User: The target is a glycosyltransferase from Enterobacteriaceae, possibly a single domain of it. Where does this 82-residue minibinder sit on it?

Target: MKVSIITVTYNSEKTLRDTLESIELQTYKDIEYIIIDGGSTDNTLKLINEVSTRVTKCLSESDNGIYDALNKGINLSTGDIIGFVHSDDLLARPDIIETIVSRFHETKADVVYGDLVLIINNNN

Starting binder: EINLVYDPDLPNVLFIAKNGKWKKFARFFEGGQALIFIKPGVLLIYFDSEKKGKVLIVVEVDKNISDEEAEKIAEEEVKKFQ

Folding the sequences together gives this model.
Amino acid sequence: MKVSIITVTYNSEKTLRDTLESIELQTYKDIEYIIIDGGSTDNTLKLINEVSTRVTKCLSESDNGIYDALNKGINLSTGDIIGFVHSDDLLARPDIIETIVSRFHETKADVVYGDLVLIINNNN
Amino acid sequence: EINLVYDPDLPNVLFIAKNGKWKKFARFFEGGQALIFIKPGVLLIYFDSEKKGKVLIVVEVDKNISDEEAEKIAEEEVKKFQ
């Protein structure tokens, strides 16, 4: 089961190392890691090249904002599962992706989510 | 319908299976942005709220809902949380 993870970056040199390292540390191997950079001028691109061995695709170009970058990442994704890790966020444990994949296998889930997501079901 | 699985051992994450043939896109609205996922009868809206952190909203919708109608619903739901 391939897992696509999308990170969008723009001048993220202060936070991105932790993000990249959290993906590197994942025990799950079949990860398609997609980084879409909005034309960073700081050390963001250098950090990607130095830290990440898992990046499958890195596209760097000026664009019309973060939502364009997210759509580019979605369109490039080929995994069976898709998730998003922001450039100032991280995967808190090495077994996060492995655990998620196990839940998809066990439950035939459409969506697997953790503790900080509020779910609201509106019928009207 | 939709099978949502909560795992209390997972921190603040959301992952979506493509096996349901989701149409996926990001939109920017006044007051925020959201990821929108659509399959027949189901609309998912995923975004960051200043007050609540990461929010997932699940909406039952017409099976034939247009992208434009879905985006309008998403904008309205995001505004409620901002």

Reply: The binder's first two strands pair with the target backbone along D110 to Y113 and at I82. Other binder residues meet the target helices around Y67 and I100. All structures and binding effects here are computed, and none has been checked by experiment. Each trial is compared with the working design, the best so far, and edits carry forward only if they improve on it.

User: What do I2L and V58L do?

Reply: Binder I2, in a loop, rests against target D110, while V58 on strand 6 grazes target I119 to N121. The pair is predicted to be neutral. Binder L2 keeps its contact, and L58 lies against target I120 and forms backbone hydrogen bonds with I119 and N121, without an evident net gain.

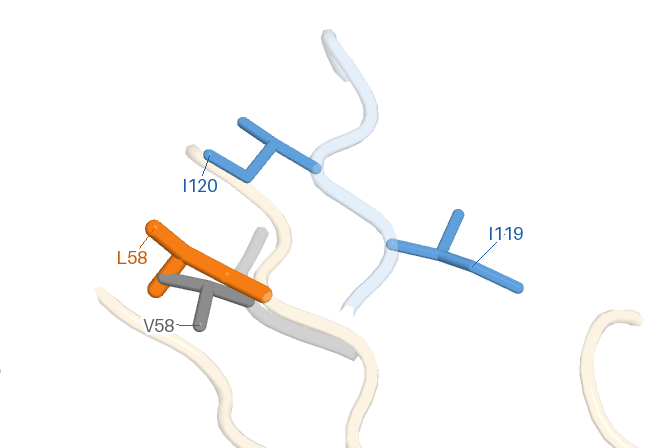
V58L is shown beside target I119 and I120, with the old side chain gray, the new one orange and target residues blue. Only one of the repeated predictions is pictured each time, with dashes for its possible hydrogen bonds; the text follows the consensus of the predictions, so the two can differ.

User: What about R27K, L35M and E60P?

Reply: Binder L35 on strand 4 contacts target L70 and F84, whereas binder R27 and E60 only brush the surface. These edits are predicted to be tolerated, with no gain. Methionine keeps both of leucine's partners, probably because it is similarly hydrophobic.

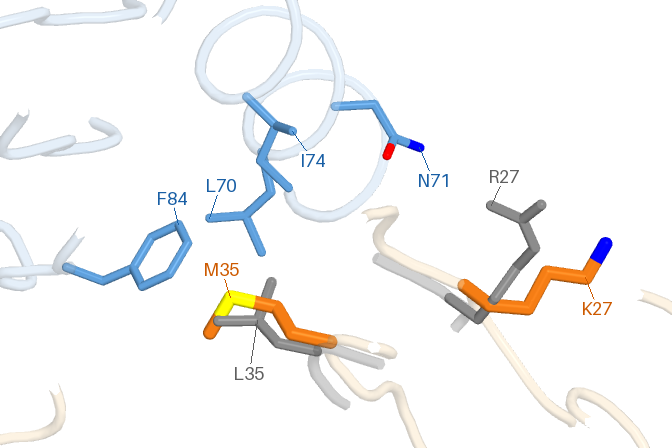
L35M and R27K are shown with target L70, N71, I74 and F84.

User: And E1K, A17D and A26V?

Reply: Binder E1 skims target D110. A17 on binder strand 2 touches target F104 and D110, and A26 on strand 3 meets target Y67, L70 and N71. The trial is predicted to be neutral. Binder D17 loses target F104 but keeps its backbone bond, and V26 loses target L70. New contacts from binder Q33 and L35 to target Y67 may compensate.

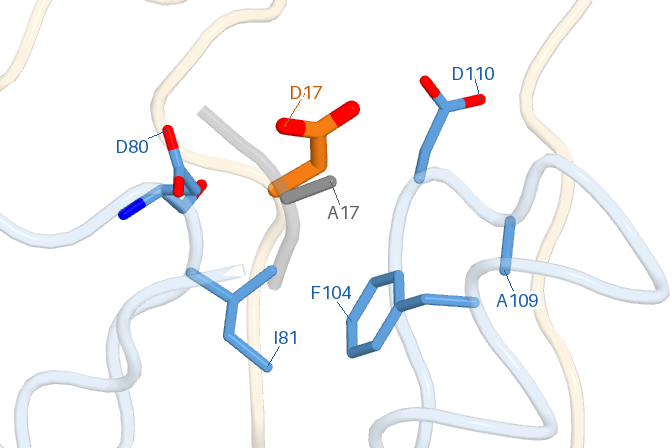
A17D is shown with target D80, I81, F104 and D110.

User: How do F15V, A17K and L56Q fare?

Reply: Binder F15 on strand 2 sits in a hydrophobic pocket that includes target V3, I81, I82, I97, I100 and F104. Binder A17 adjoins target F104, and L56 grazes the target strand around L118. The combination is predicted to be strongly damaging. Valine no longer reaches target V3, I82 or I97. An underfilled pocket is a plausible cause, though the other edits, which both add contacts, may contribute.

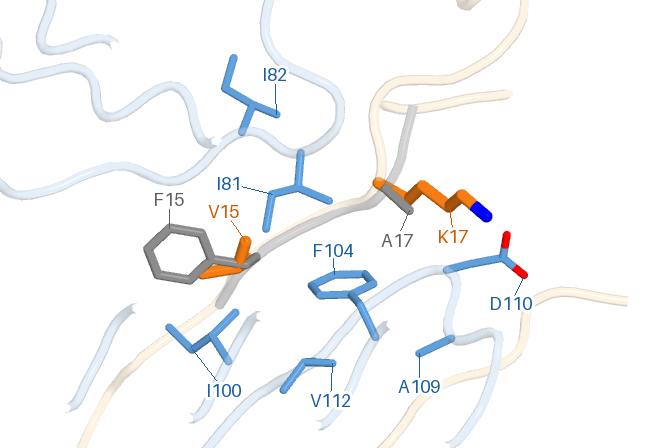
F15V and A17K are shown with target I81, I82, I100, F104 and D110.

User: What if L56Q comes with Y6E?

Reply: Binder Y6 on strand 1 lies against target Y113 and G114, and binder L56 makes only light contact. This pair is predicted to be neutral. Binder E6 retains target Y113, while Q56 bonds to the backbone of target V117 and I119. That suggests L56Q is not the main problem in the previous trial.

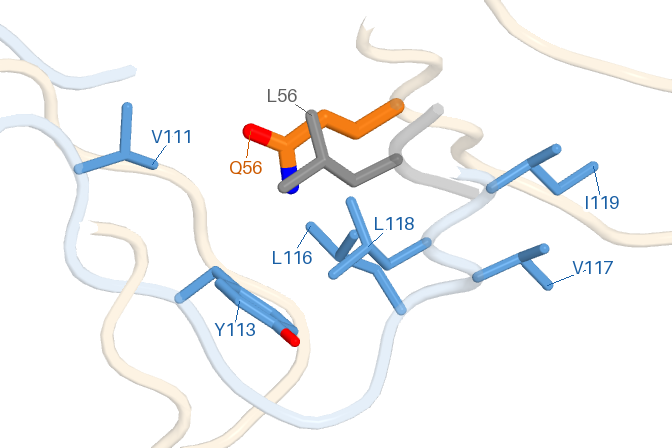
L56Q is shown with target L116, V117, L118 and I119.

User: What happens with F15K and A17K?

Reply: Binder F15 occupies the pocket, and A17 touches target F104 and D110. The edits are predicted to be severely deleterious, and the binder has no reliable placement. Burying a charge among hydrophobic side chains is probably costly, although neither edit is isolated.

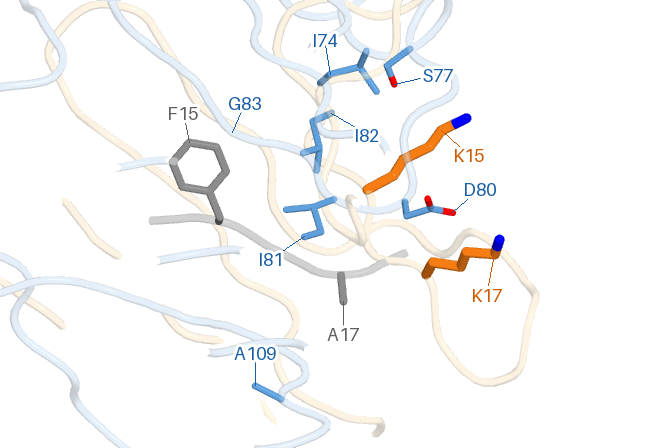
F15K and A17K are laid onto the working design's pose, near target D80, I81, I82 and G83.

User: And N12L with A17W?

Reply: Binder loop residue N12 brushes target D115 and L116, and A17 sits against target F104 and D110. The pair is predicted to be damaging. Leucine stays peripheral. Tryptophan adds target M1, D80 and I81, but binder F15 loses target I82, so the bulky ring may disturb neighboring packing.

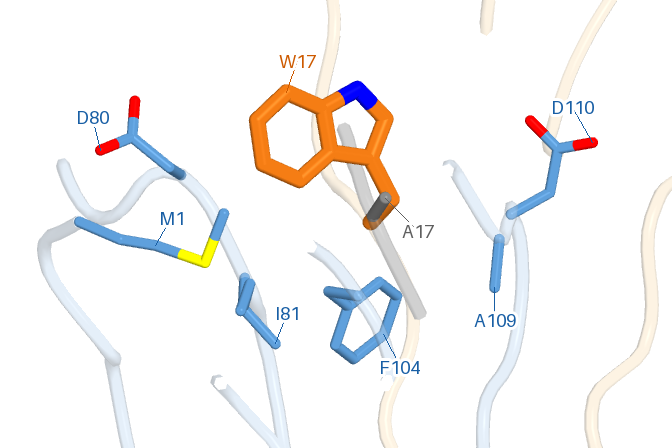
A17W is shown with target M1, D80, I81, F104 and D110.

User: What about F15H, A17D and A26R?

Reply: Binder F15 and A17 share target F104, while A26 faces target Y67 and L70. The set is predicted to be strongly deleterious, leaving no dependable pose. Since A17D appears in a neutral trial, suspicion falls on polar histidine in the pocket, long arginine against the helix, or both.

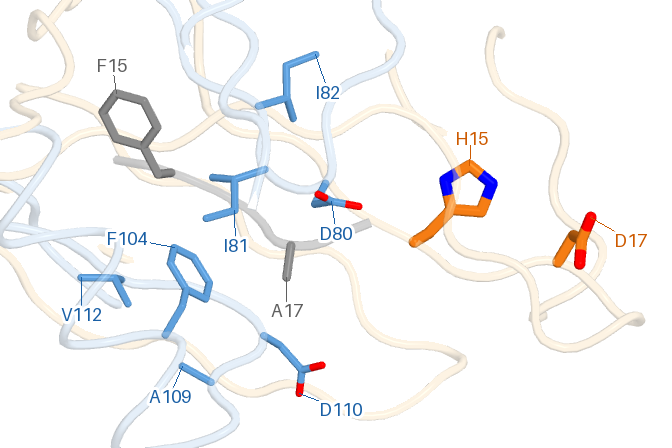
F15H and A17D are laid onto the working design's pose, near target I81, I82, F104 and D110.

User: What do Q33T, I57T and E77I do?

Reply: Binder Q33 on strand 4 touches target I66. Binder I57 on strand 6 and E77 in the helix have no consistent partner. The trial is predicted to be advantageous, and all three edits enter the working design. Binder T33 adds target Y67, T57 meets target I119, and I77 grazes target N121. Broader packing may explain the gain, but no single edit can be credited.

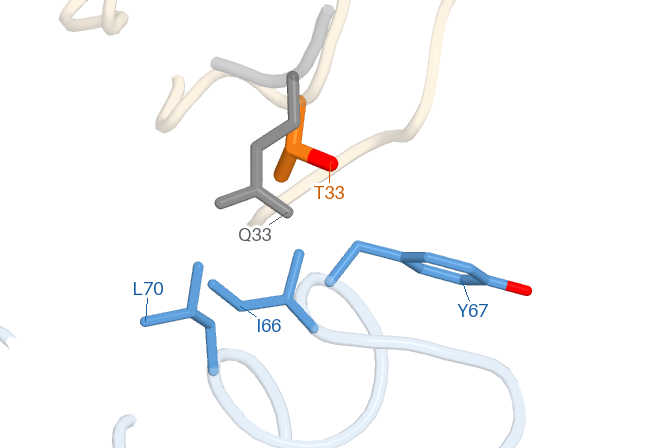
Q33T is shown with target I66, Y67 and L70.

User: How about L4I, A17E and A26S?

Reply: Binder L4 on strand 1 contacts target V111 and L118, A17 adjoins target D110, and A26 meets target Y67, L70 and N71. These edits are predicted to be highly damaging. Isoleucine adds target Y113, but glutamate sits near the like-charged target D110, and serine loses alanine's helix contacts. Binder K54 also loses its salt bridge to target D89. Repulsion may contribute, though the earlier tolerance of A17D argues against charge alone.

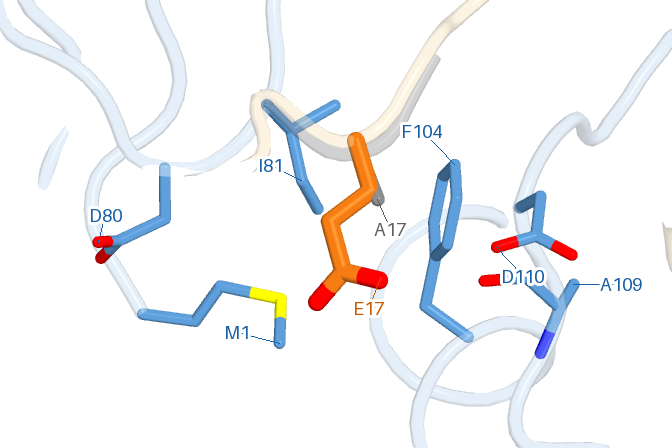
A17E is shown with target D80, I81, F104 and D110.

User: And F15K, A26I and V55R?

Reply: Binder F15 fills the pocket, A26 faces target Y67 and L70, and V55 on strand 6 touches target I119. The combination is predicted to be severely damaging, with no trustworthy pose. Lysine in the pocket is again a likely cause, though the other edits may add to it.

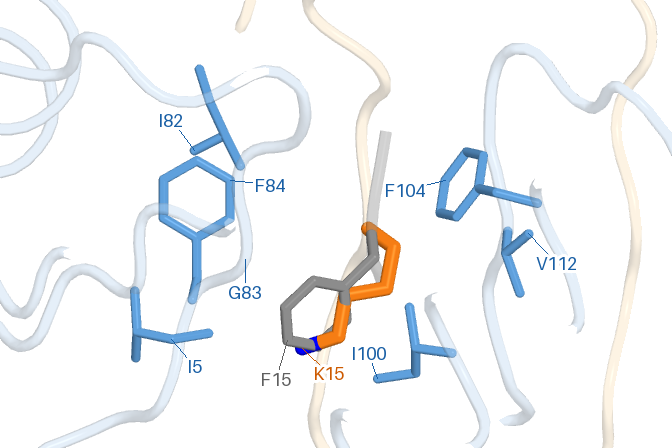
F15K is shown with target I5, I82, F84, I100 and F104.

User: What happens with K21E and P40K?

Reply: Both positions lie in binder loops without lasting target contact. The pair is predicted to be beneficial and joins the working design. Neither new residue engages the target, but binder N19 now hydrogen-bonds to target S77, G79 and D80, while binder K18 releases S77. The loop may settle differently, but direct contacts at the edited positions do not explain the gain.

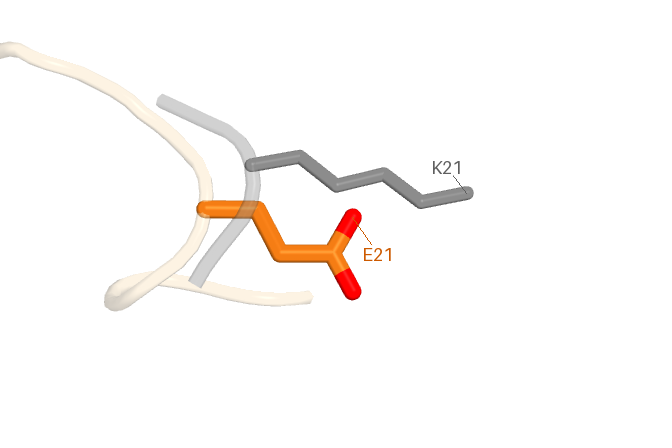
K21E is shown with no target residue close enough to draw.

User: What about L14E, F25H and F37V?

Reply: Binder L14 on strand 2 lightly touches target residues including F84 and Y113, F25 skims target N71 and I74, and F37 on strand 4 rests on target F84. The trial is predicted to be strongly deleterious. Binder V37 loses target F84, and L35 loses target L70, while binder H25 stays marginal. Lost packing and a charge in hydrophobic surroundings could both matter.

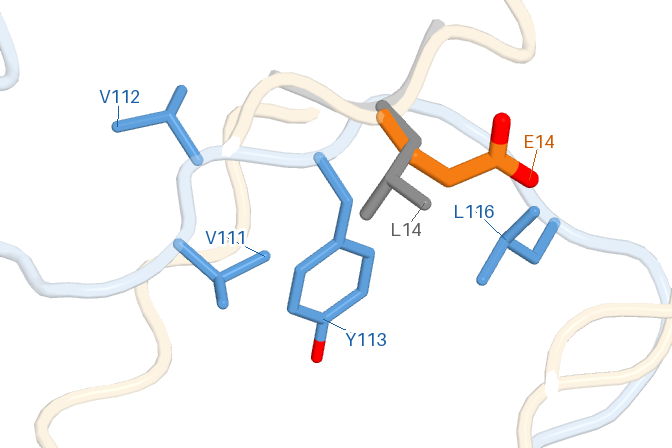
L14E is shown with target V111, V112, Y113 and L116.

User: How do D9Q, L10K and R27D fare?

Reply: In a binder loop, D9's backbone bonds to target R93, and L10 nestles against target I96, T99 and I100. Binder R27 brushes target Y67 and N71. The edits are predicted to be highly deleterious. The pose shifts and both loop positions lose contact, perhaps because lysine cannot replace leucine as a hydrophobic anchor.

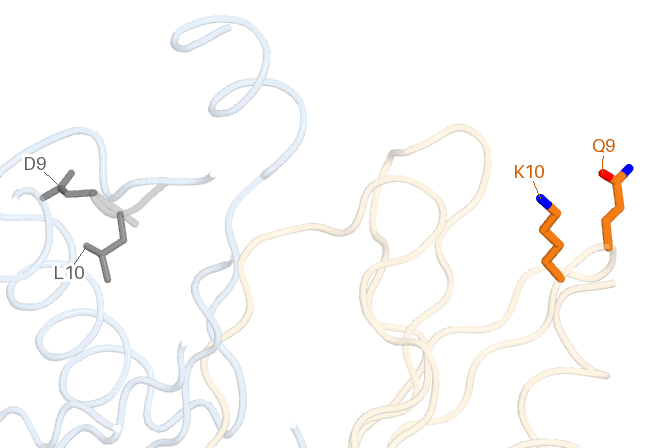
L10K and D9Q are shown with the old binder laid onto the new pose and no target residue close enough to draw.

User: And L10Y with A26E?

Reply: Binder L10 lies on the target helix at I96, and A26 on the one at L70. This pair is predicted to be strongly damaging. Tyrosine keeps leucine's partners and adds target R93. Glutamate hydrogen-bonds to target N71 but loses L70, and binder N19 loses its bonds as K18 regains target S77. The larger side chains may change how the binder sits.

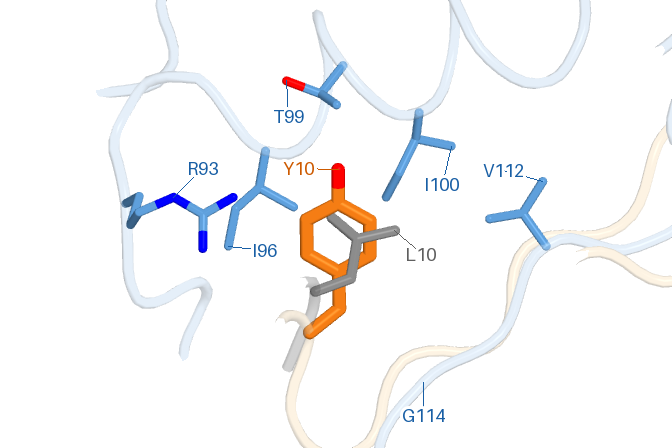
L10Y is shown with target R93, I96, T99 and I100.

User: What do L14I and I16Y do?

Reply: On binder strand 2, L14 makes glancing contacts and I16 pairs with the backbone of target I82. The edits are predicted to be severely deleterious. Isoleucine meets target V111 and Y113, and tyrosine meets target I82, F84 and V111, yet binder N19 loses its hydrogen bonds. Extra bulk may displace that loop.

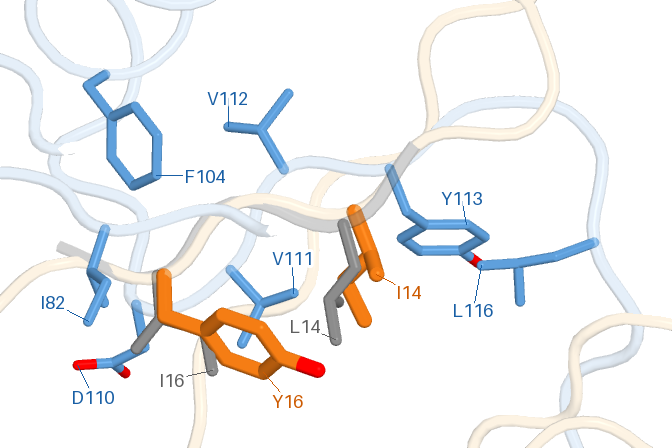
I16Y and L14I are shown with target I82, V111, V112 and Y113.

User: What about R27V and V55A?

Reply: Binder R27 skims target Y67 and N71, and V55 rests on target I119. The pair is predicted to be deleterious. Both new residues make only faint contact, and binder V58 loses its backbone bond to target N121. Alanine may be too small to support this strand pairing.

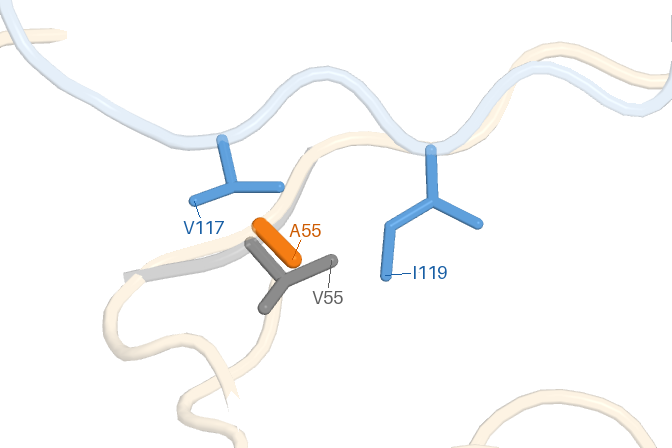
V55A is shown with target V117 and I119.

User: And F15Y, A26I and K54F?

Reply: Binder F15 occupies the pocket, A26 faces target Y67 and L70, and K54 on strand 6 forms a salt bridge with target D89. The set is predicted to be highly damaging, and no reliable pose emerges. A buried hydroxyl, crowding at the helix and removal of the salt bridge are all possible causes.

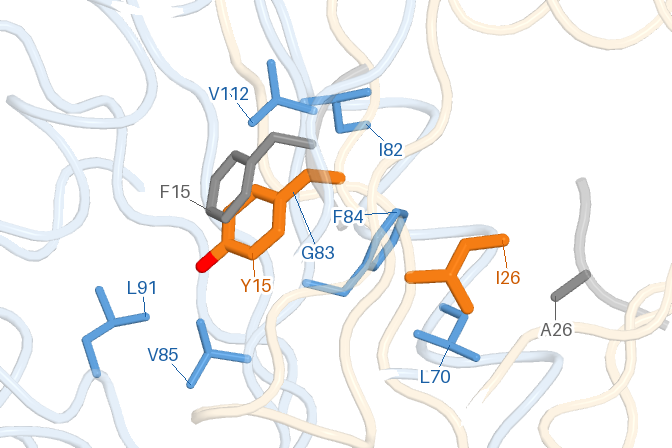
F15Y and A26I are laid onto the working design's pose, near target L70, I82, F84 and V112.

User: Which design is best overall?

Reply: It carries K21E, Q33T, P40K, I57T and E77I. It is predicted to be far better than the start, with a confidently modeled interface.

Final binder: EINLVYDPDLPNVLFIAKNGEWKKFARFFEGGTALIFIKKGVLLIYFDSEKKGKVLTVVEVDKNISDEEAEKIAEEIVKKFQ

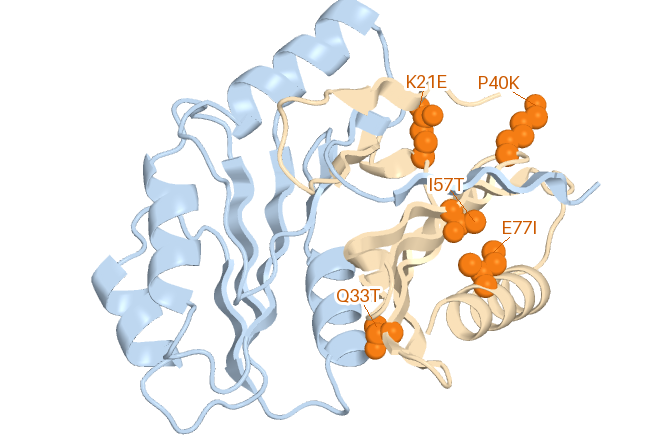
The final complex shows the target in pale blue, the binder in pale orange and the side chains that differ from the start as orange spheres.

User: What does this target want from a binder?

Reply: The predictions favor backbone pairing through binder strands 1, 2 and 6, with phenylalanine at binder position 15 filling the pocket around target I82, I100 and F104. Every trial replacing it is predicted to be strongly damaging, although each includes other edits.

They also favor hydrophobic side chains around it: binder L10 against target I96 and I100, leucine or methionine at 35 and F37 against target F84, and V55 against target I119. Threonines at binder 33 and 57 accompany one predicted gain, and hydrogen bonds from binder N19 the other.

Alanine is the safest choice at binder 17 and 26, though aspartate and valine, respectively, are tolerated together. The predictions disfavor smaller or more polar residues in the pocket, charges at binder 10 and 14, and added bulk at 16 and 17, where new contacts come with the loss of existing ones.